Nanobody variants against an Hpt domain-containing protein

The target is an Hpt domain-containing protein from Eubacteriales.

Target sequence: MTIKQCYQAMGADFEEIFQRIPSEAMIRKFAVKFPEDKSFAELTKALEQGDVETAFRAAHTIKGLCLTLGFSHLTAPASELTELLRAGRLDGSEALYDQLAQAYNRTVELLRAVD

Starting nanobody, numbered sequentially along the chain: EVQLLESGGGEVQPGGSLRLSCAASGFTFSFRTVSWYRQAPGKQREWVSTISYTGSTEYAESVKGRFTISRDNAKNTLYLQMSSLRAEDTAVYYCARKRLGQLNIENPASYSVWGQGTLVTVKP

Predicted complex (target, then binder):
């Protein structure tokens, strides 16, 4: 599938990132490297260990990456999770983590299918 | 909605074997730590085994060498292979998903999602 079809399938706004990076080839080059970023695995490990400070930094990094790439479907739950973790709250973070994890897993699967 | 559903329970003779399954839905199973618990009649819910999101396993002393926990992340399924079953293994068996940040795997309060259970009866 094309990178434009991939953005549509994940529920992201391809037009938004194209306005900032008016090259489909360039967007593809950056986007297909997203599965290689270790911030989601870092987030999962930190949350499993109850390390709220490390989890906050990982969530904040994920939010920044998703903003840069125009992955608005990930940015929303990542932003909410970042704010809960900034406040030191593990209690409310589990549902947001579950939401982010499902969207992340689907996003990675779709990106790996880009030609 | 997050759900766990156990199956595979039944009646078995002492020394027999059973394989329990737990089907997970509504969350990304591969990213979460999950456990088996059991509750015999008139007793408190008791930890049996845990498998972490990385695949590391732990067992209660009473089941070591007889029970094997495993997971198939592609099928979103947790398993418990039970062998050399004894009368004391008679219980309702539950799968459970551990809360993030909870380190005490042997405390039921560390778990936020539970299945309805599957009954294992080892005949006297």
């Amino acid at each position: 599938m094309t990178i434009k079809q991939c953005y549509q399938a994940m529920g992201a706004d391809f037009e938004e990132i194209f306005q900032r990076i008016p090259s489909e080839a360039m967007i593809r080059k950056f986007a297909v490297k997203f599965p290689e970023d270790k911030s989601f695995a870092e987030l999962t490990k930190a949350l499993e260990q109850g390390d709220v400070e490390t989890a906050f930094r990982a969530a904040h990094t994920i939010k920044g990456l998703c903003l840069t790439l125009g992955f608005s479907h990930l940015t929303a739950p990542a932003s909410e999770l970042t704010e809960l973790l900034r406040a030191g709250r593990l209690d409310g973070s589990e549902a947001l983590y579950d939401q982010l994890a499902q969207a992340y897993n689907r996003t990675v699967e779709l990106l790996r299918a880009v030609d | 909605e997050v759900q766990l559903l156990e199956s595979g329970g039944g009646e078995v003779q002492p020394g027999g074997s059973l394989r329990l399954s737990c089907a997970a839905s509504g969350f990304t199973f591969s990213f979460r730590t999950v456990s088996w618990y059991r509750q015999a009649p008139g007793k408190q819910r008791e930890w049996v085994s845990t498998i972490s999101y990385t695949g590391s396993t732990e067992y209660a002393e009473s089941v070591k060498g007889r029970f094997t926990i495993s997971r198939d992340n592609a099928k979103n399924t947790l398993y418990l292979q039970m062998s050399s079953l004894r009368a004391e293994d008679t219980a309702v068996y539950y799968c459970a998903r551990k809360r993030l940040g909870q380190l005490n795997i042997e405390n039921p309060a560390s778990y936020s999602v539970w299945g309805q259970g599957t009954l294992v009866t080892v005949k006297p």

All structures and outcomes here are computed predictions, untested by experiment.

1. Thr28Val/Arg32Pro changes two residues in the binder's CDR1. Thr28 hydrogen-bonds to the backbone of target Gln102 and touches Asn105, while Arg32 forms salt bridges with target Glu94 and Asp98. According to the prediction, the pair makes the binder far worse at holding the target. Val28 touches only Gln102, and Pro32 just grazes target Glu48. The lost salt bridges are a plausible cause, though neither substitution is tested alone.

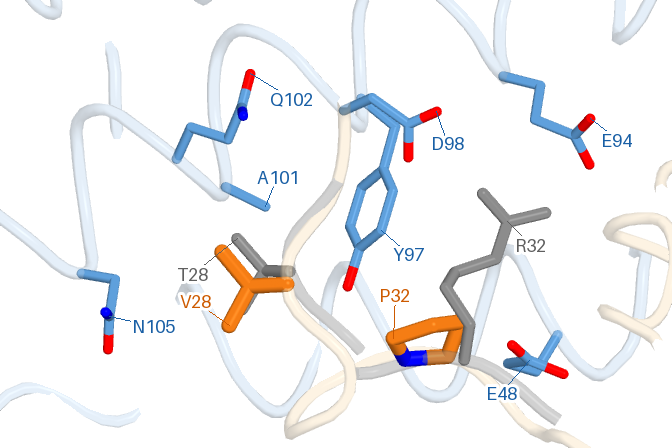
Thr28Val/Arg32Pro is shown with old side chains gray, new ones orange and target residues blue, including Glu48, Glu94, Asp98 and Gln102. Here and below, any dashes link polar atoms that lie close in one sampled model; only those that persist from model to model count as bonds in the text.

2. Thr28Val/Leu100Phe combines the same Thr28 substitution with one in CDR3, where Leu100 lies against target Leu47, Glu48, Glu94 and Tyr97. With both changes, the complex is predicted to form more readily, and this becomes the best design so far. Val28 meets target Ala101, Gln102 and Asn105, while Phe100 keeps leucine's partners and adds a backbone hydrogen bond to Glu94. Binder Arg32 gains a salt bridge to Glu48. Better packing at either position could be responsible.

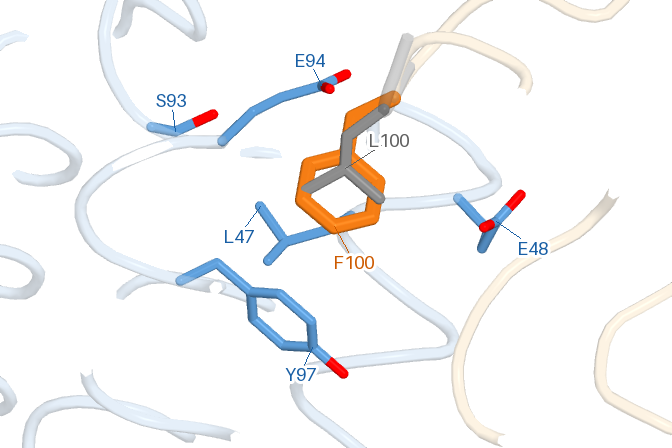
Leu100Phe is shown among target Leu47, Glu48, Glu94 and Tyr97.

3. Phe100Val removes the ring resting against target Leu47, Glu48, Glu94 and Tyr97. The takeaway is that predicted binding deteriorates, so Phe100 stays. Valine reaches only Glu94, and binder Arg32 and Gly101 lose their bonds to Glu48. The short, branched side chain probably cannot span this patch.

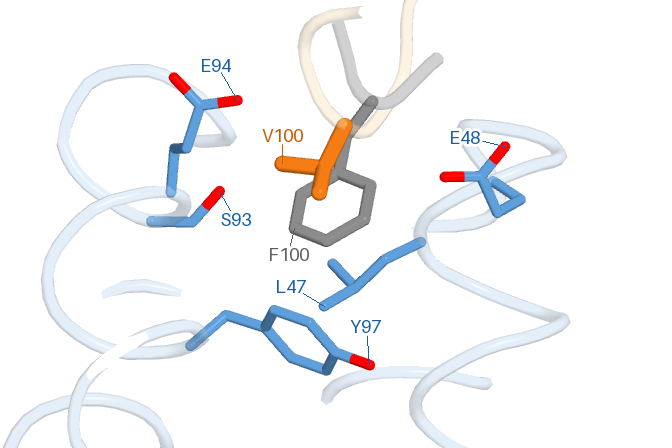
Phe100Val is shown beside target Leu47, Glu48, Glu94 and Tyr97.

4. Phe27Tyr adds a hydroxyl to a CDR1 ring that only brushes target Asp98 and Gln102. Judged against the best design so far, the effect is a large reduction in predicted binding. The nanobody docks differently, with Tyr27 against target Leu90. Phe27, which is kept, may matter more for shaping the loop than for direct contact.

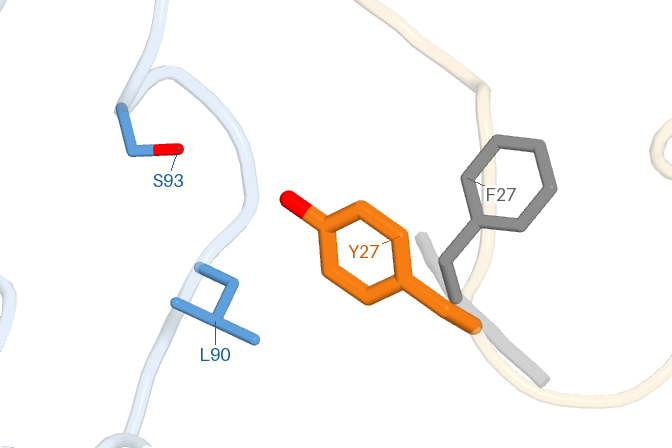
Phe27Tyr is shown near target Leu90 and Ser93, with the old binder overlaid on the new pose.

5. Arg97Lys alters a CDR3 residue that forms salt bridges with target Glu94 and Asp98. The substitution weakens modelled binding and is dropped. Lysine makes both bridges too, so the contacts do not explain the loss. Arginine's broader guanidinium group may engage the two carboxylates with better geometry.

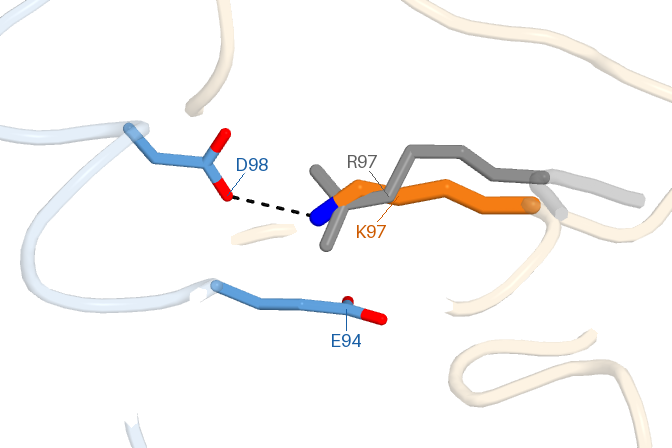
Arg97Lys is shown with target Glu94 and Asp98.

6. Arg32Trp replaces the binder's CDR1 partner for target Glu48, Glu94 and Asp98. The computed verdict is that it makes little difference, and Arg32 stays. Trp32 lies against target Glu94 and Tyr97 and hydrogen-bonds to Asp98. The large indole's packing and hydrogen bond may offset the lost salt bridges.

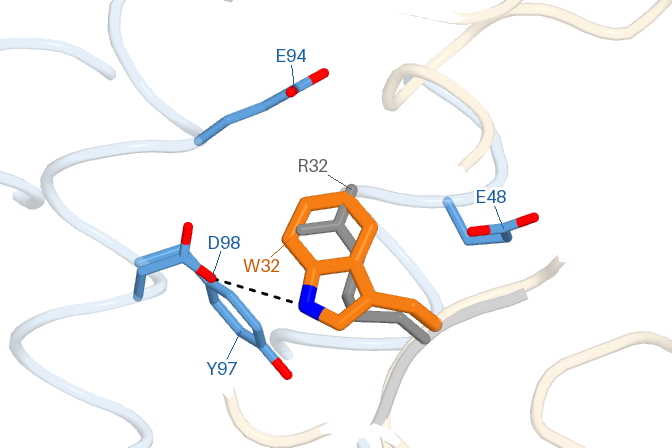
Arg32Trp is shown among target Glu48, Glu94, Tyr97 and Asp98.

7. Thr54Asp changes a CDR2 residue with no consistent target contact. According to the prediction, it makes the binder better at holding the target, and it is carried forward. Asp54 also stays clear of the target, but binder Phe31 gains contact with target Asn105, binder Arg32 meets target Tyr97, and the backbone of binder Thr33 hydrogen-bonds to target Glu48. The benefit seems indirect, perhaps a small adjustment of the neighboring loop.

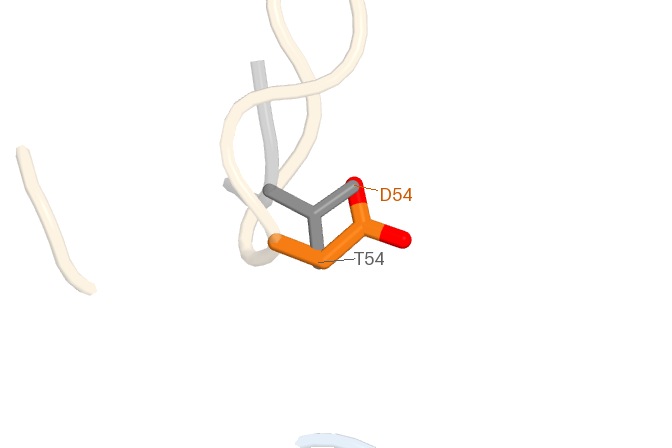
Thr54Asp is shown with no target residue close enough to draw.

8. Arg32Tyr replaces an arginine that now touches target Tyr97 as well as pairing with Glu48, Glu94 and Asp98. Upon this substitution, the complex is predicted to form far less readily, so Arg32 remains. Tyr32 touches Tyr97 and hydrogen-bonds to Asp98, but the salt bridges vanish, as does binder Thr33's backbone bond to Glu48. Unlike tryptophan, tyrosine misses Glu94 and may therefore compensate less, although the two are tested in different backgrounds.

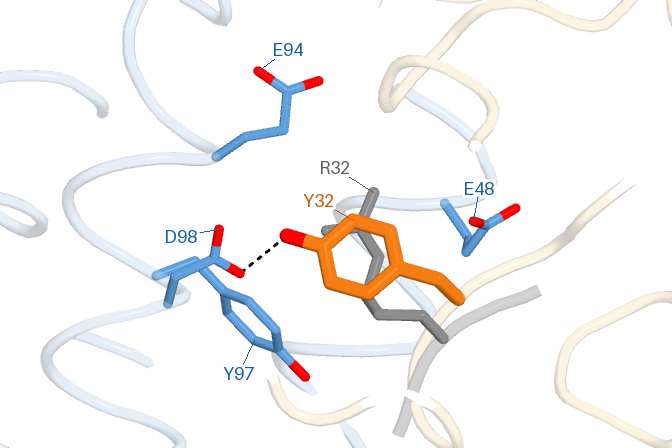
Arg32Tyr is shown among target Glu48, Glu94, Tyr97 and Asp98.

9. Gly101Tyr adds a side chain where the CDR3 backbone hydrogen-bonds to the backbones of target Leu47 and Glu48. Here the takeaway is that predicted binding deteriorates sharply, and glycine is kept. Tyr101 reaches target Leu47, Gly50, Val52 and Leu90, yet both this position and binder Lys98 lose their bonds to the Glu48 backbone. Glycine probably allows a close approach that extra packing cannot replace.

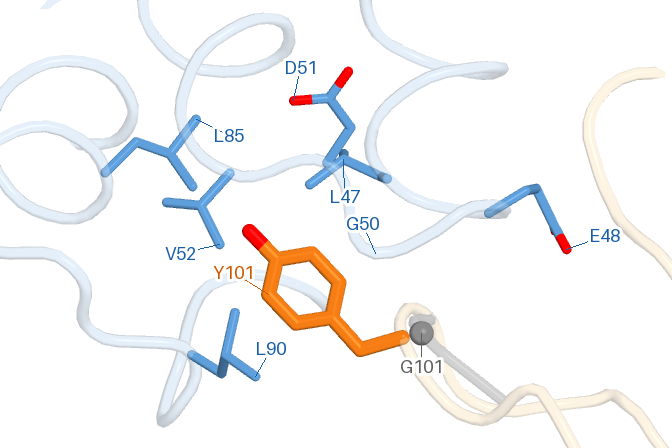
Gly101Tyr is shown with target Leu47, Glu48, Gly50, Val52 and Leu90.

10. Phe29Leu shrinks a CDR1 residue that makes no lasting contact with the target. Its computed effect on binding is an improvement, and Leu29 joins the best design so far. Leucine makes no lasting contact either, so the interface offers no explanation. It may alter packing within the nanobody.

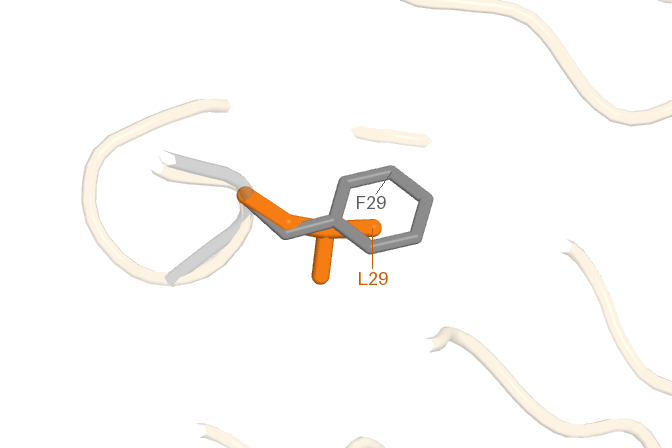
Phe29Leu is shown with no target residue near enough to draw.

11. Phe31Tyr/Glu106Gly changes binder Phe31, which sits against target Phe40, Ala101, Tyr104 and Asn105, and binder Glu106, which has no regular target partner. The pair leaves predicted binding about unchanged and is not adopted. Tyr31 keeps the ring's contacts and adds a hydrogen bond to Asn105, while Gly106 stays unengaged. Either ring seems to fit, unless the two substitutions offset each other.

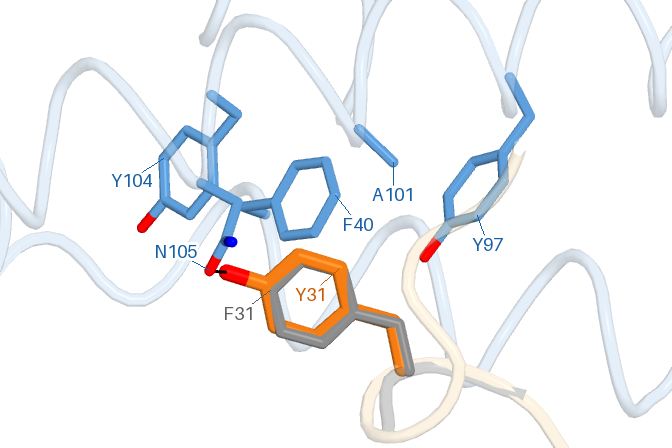
Phe31Tyr is shown against target Phe40, Ala101, Tyr104 and Asn105.

12. Phe27Asn puts a small polar residue in place of a ring that now rests on target Asp98. The predicted verdict is strongly detrimental, so Phe27 stays. Asn27 contacts target Asn105, partly through a backbone hydrogen bond. Binder Gly26 loses its bond to target Gln102, and binder Val28 leaves target Ala101 and Gln102. As with tyrosine, the rearrangement suggests that phenylalanine helps position CDR1.

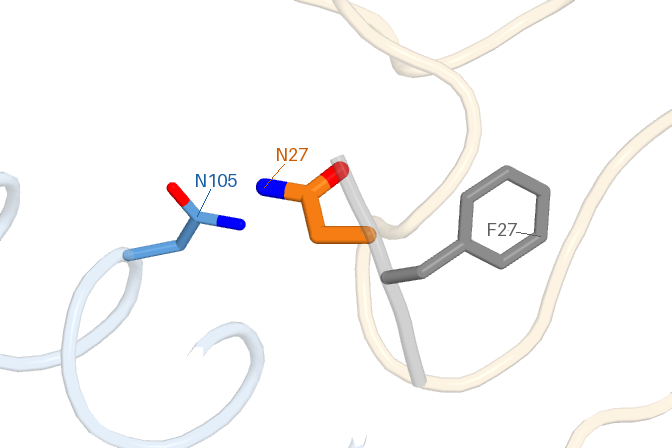
Phe27Asn is shown near target Asn105, with the old binder overlaid on the new pose.

13. Phe100Trp/Leu103Asn alters two CDR3 residues. Phe100 now contacts target Leu47, Glu48, Leu90, Glu94 and Tyr97, and Leu103 touches target Gln49. According to the prediction, the pair makes the binder worse at holding the target, and neither is kept. Trp100 gains a hydrogen bond to target Ser93 but loses Leu90, Asn103 disengages, and binder Lys98 loses its bond to the Glu48 backbone. This variant alone cannot apportion the loss.

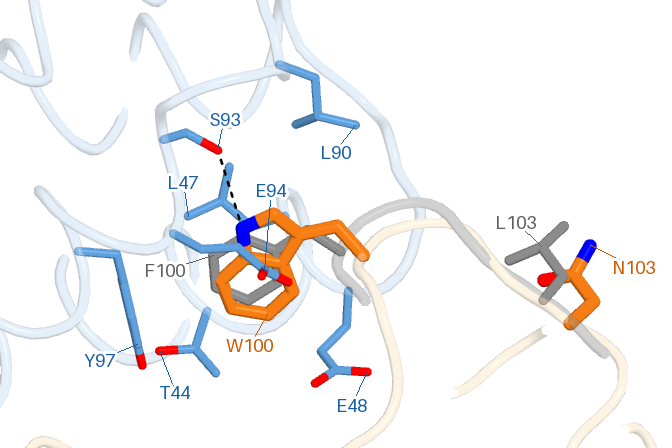
Phe100Trp/Leu103Asn is shown with target Leu47, Glu48, Leu90, Ser93, Glu94 and Tyr97.

14. Val28Phe enlarges the binder side chain lying against target Ala101, Gln102 and Asn105. With this change, the modelled complex forms less readily, and Val28 is retained. Phe28 has the same partners, but binder Phe27 loses target Asp98 and binder Phe31 loses target Tyr104. The added bulk probably nudges CDR1 away from the helix.

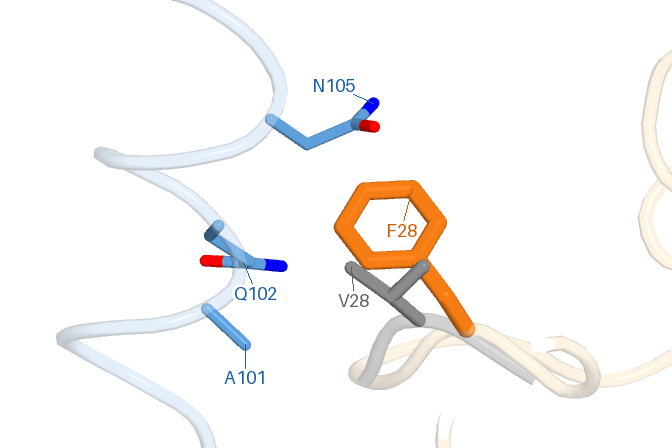
Val28Phe is shown beside target Ala101, Gln102 and Asn105.

15. Phe31Asp/Phe100Leu removes two binder rings, one facing the patch around target Phe40 and Tyr104, the other facing that around target Leu47 and Tyr97. The takeaway is that predicted binding deteriorates greatly, so both rings stay. Asp31 touches only target Thr44, Leu100 keeps all its predecessor's partners except target Leu90, and binder Val28 loses target Ala101 and Gln102. A carboxylate probably suits the largely nonpolar Phe40 patch poorly, but its contribution is not isolated.

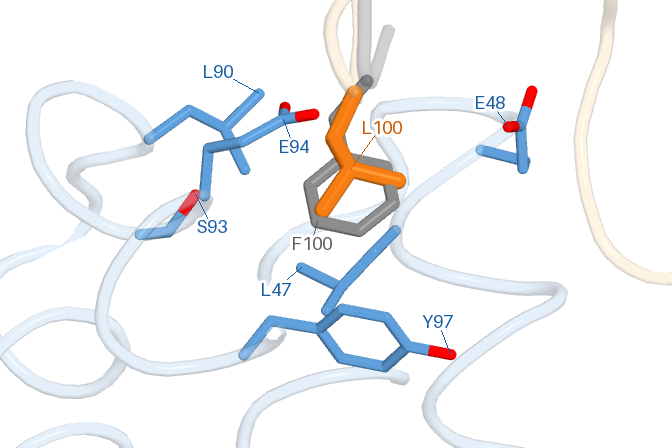
Phe100Leu is shown among target Leu47, Glu48, Leu90, Glu94 and Tyr97.

16. Phe100Trp alone enlarges the ring contacting target Leu47, Glu48, Leu90, Glu94 and Tyr97. Against the best design so far, its effect on predicted binding is a reduction. Trp100 again trades Leu90 for a hydrogen bond to target Ser93. Binder Lys98 loses its bond to the Glu48 backbone, and binder Leu103 leaves target Gln49. The indole may be too large to fit without disturbing CDR3.

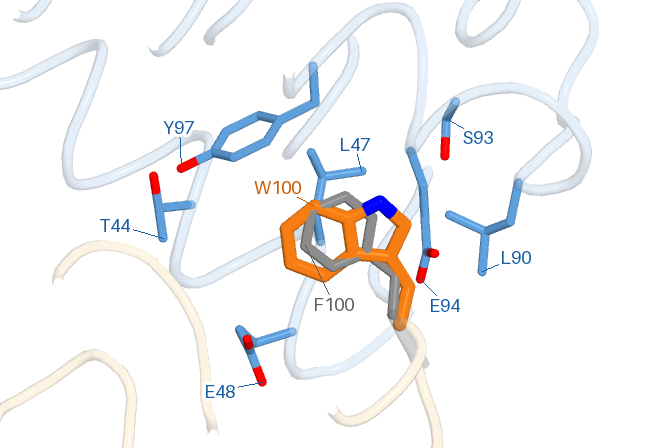
Phe100Trp is shown among target Leu47, Glu48, Leu90, Ser93, Glu94 and Tyr97.

The best design overall carries Thr28Val/Phe29Leu/Thr54Asp/Leu100Phe. It is predicted to bind far better than the start, with a confidently modelled interface.

Final sequence: EVQLLESGGGEVQPGGSLRLSCAASGFVLSFRTVSWYRQAPGKQREWVSTISYDGSTEYAESVKGRFTISRDNAKNTLYLQMSSLRAEDTAVYYCARKRFGQLNIENPASYSVWGQGTLVTVKP

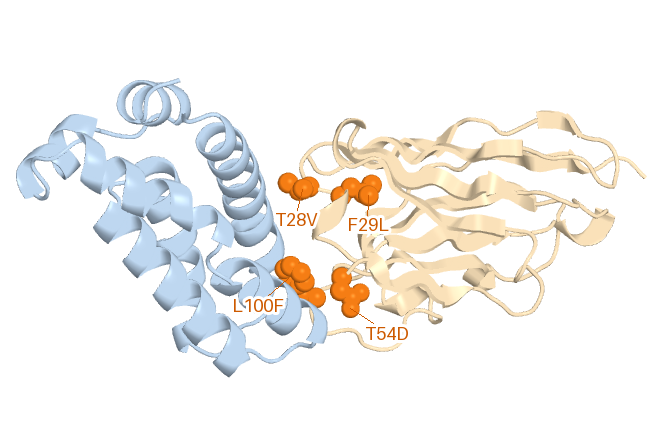
The final complex is shown with the target pale blue, the binder pale orange and side chains that differ from the start as orange spheres.

The predictions favor a binder that meets this mostly helical surface with aromatic rings and positive charge. Binder position 31 suits phenylalanine, or possibly tyrosine, against target Phe40 and Tyr104. Position 100 does best with phenylalanine against target Leu47, Leu90 and Tyr97, where valine seems too small and tryptophan too large. Arginines at binder positions 32 and 97 pair with target Glu94 and Asp98, though tryptophan is tolerated at 32, and binder Lys98 pairs with target Glu48.

Around these contacts, the predictions favor binder Phe27, a compact Val28 and Gly101 for close backbone pairing, with Leu29 and Asp54 apparently helping indirectly. They disfavor tyrosine or asparagine at 27, bulky rings at 28 or 101, tyrosine at 32 and lysine at 97. Proline at 32 and aspartate at 31 are also suspect, though each appears only alongside another substitution.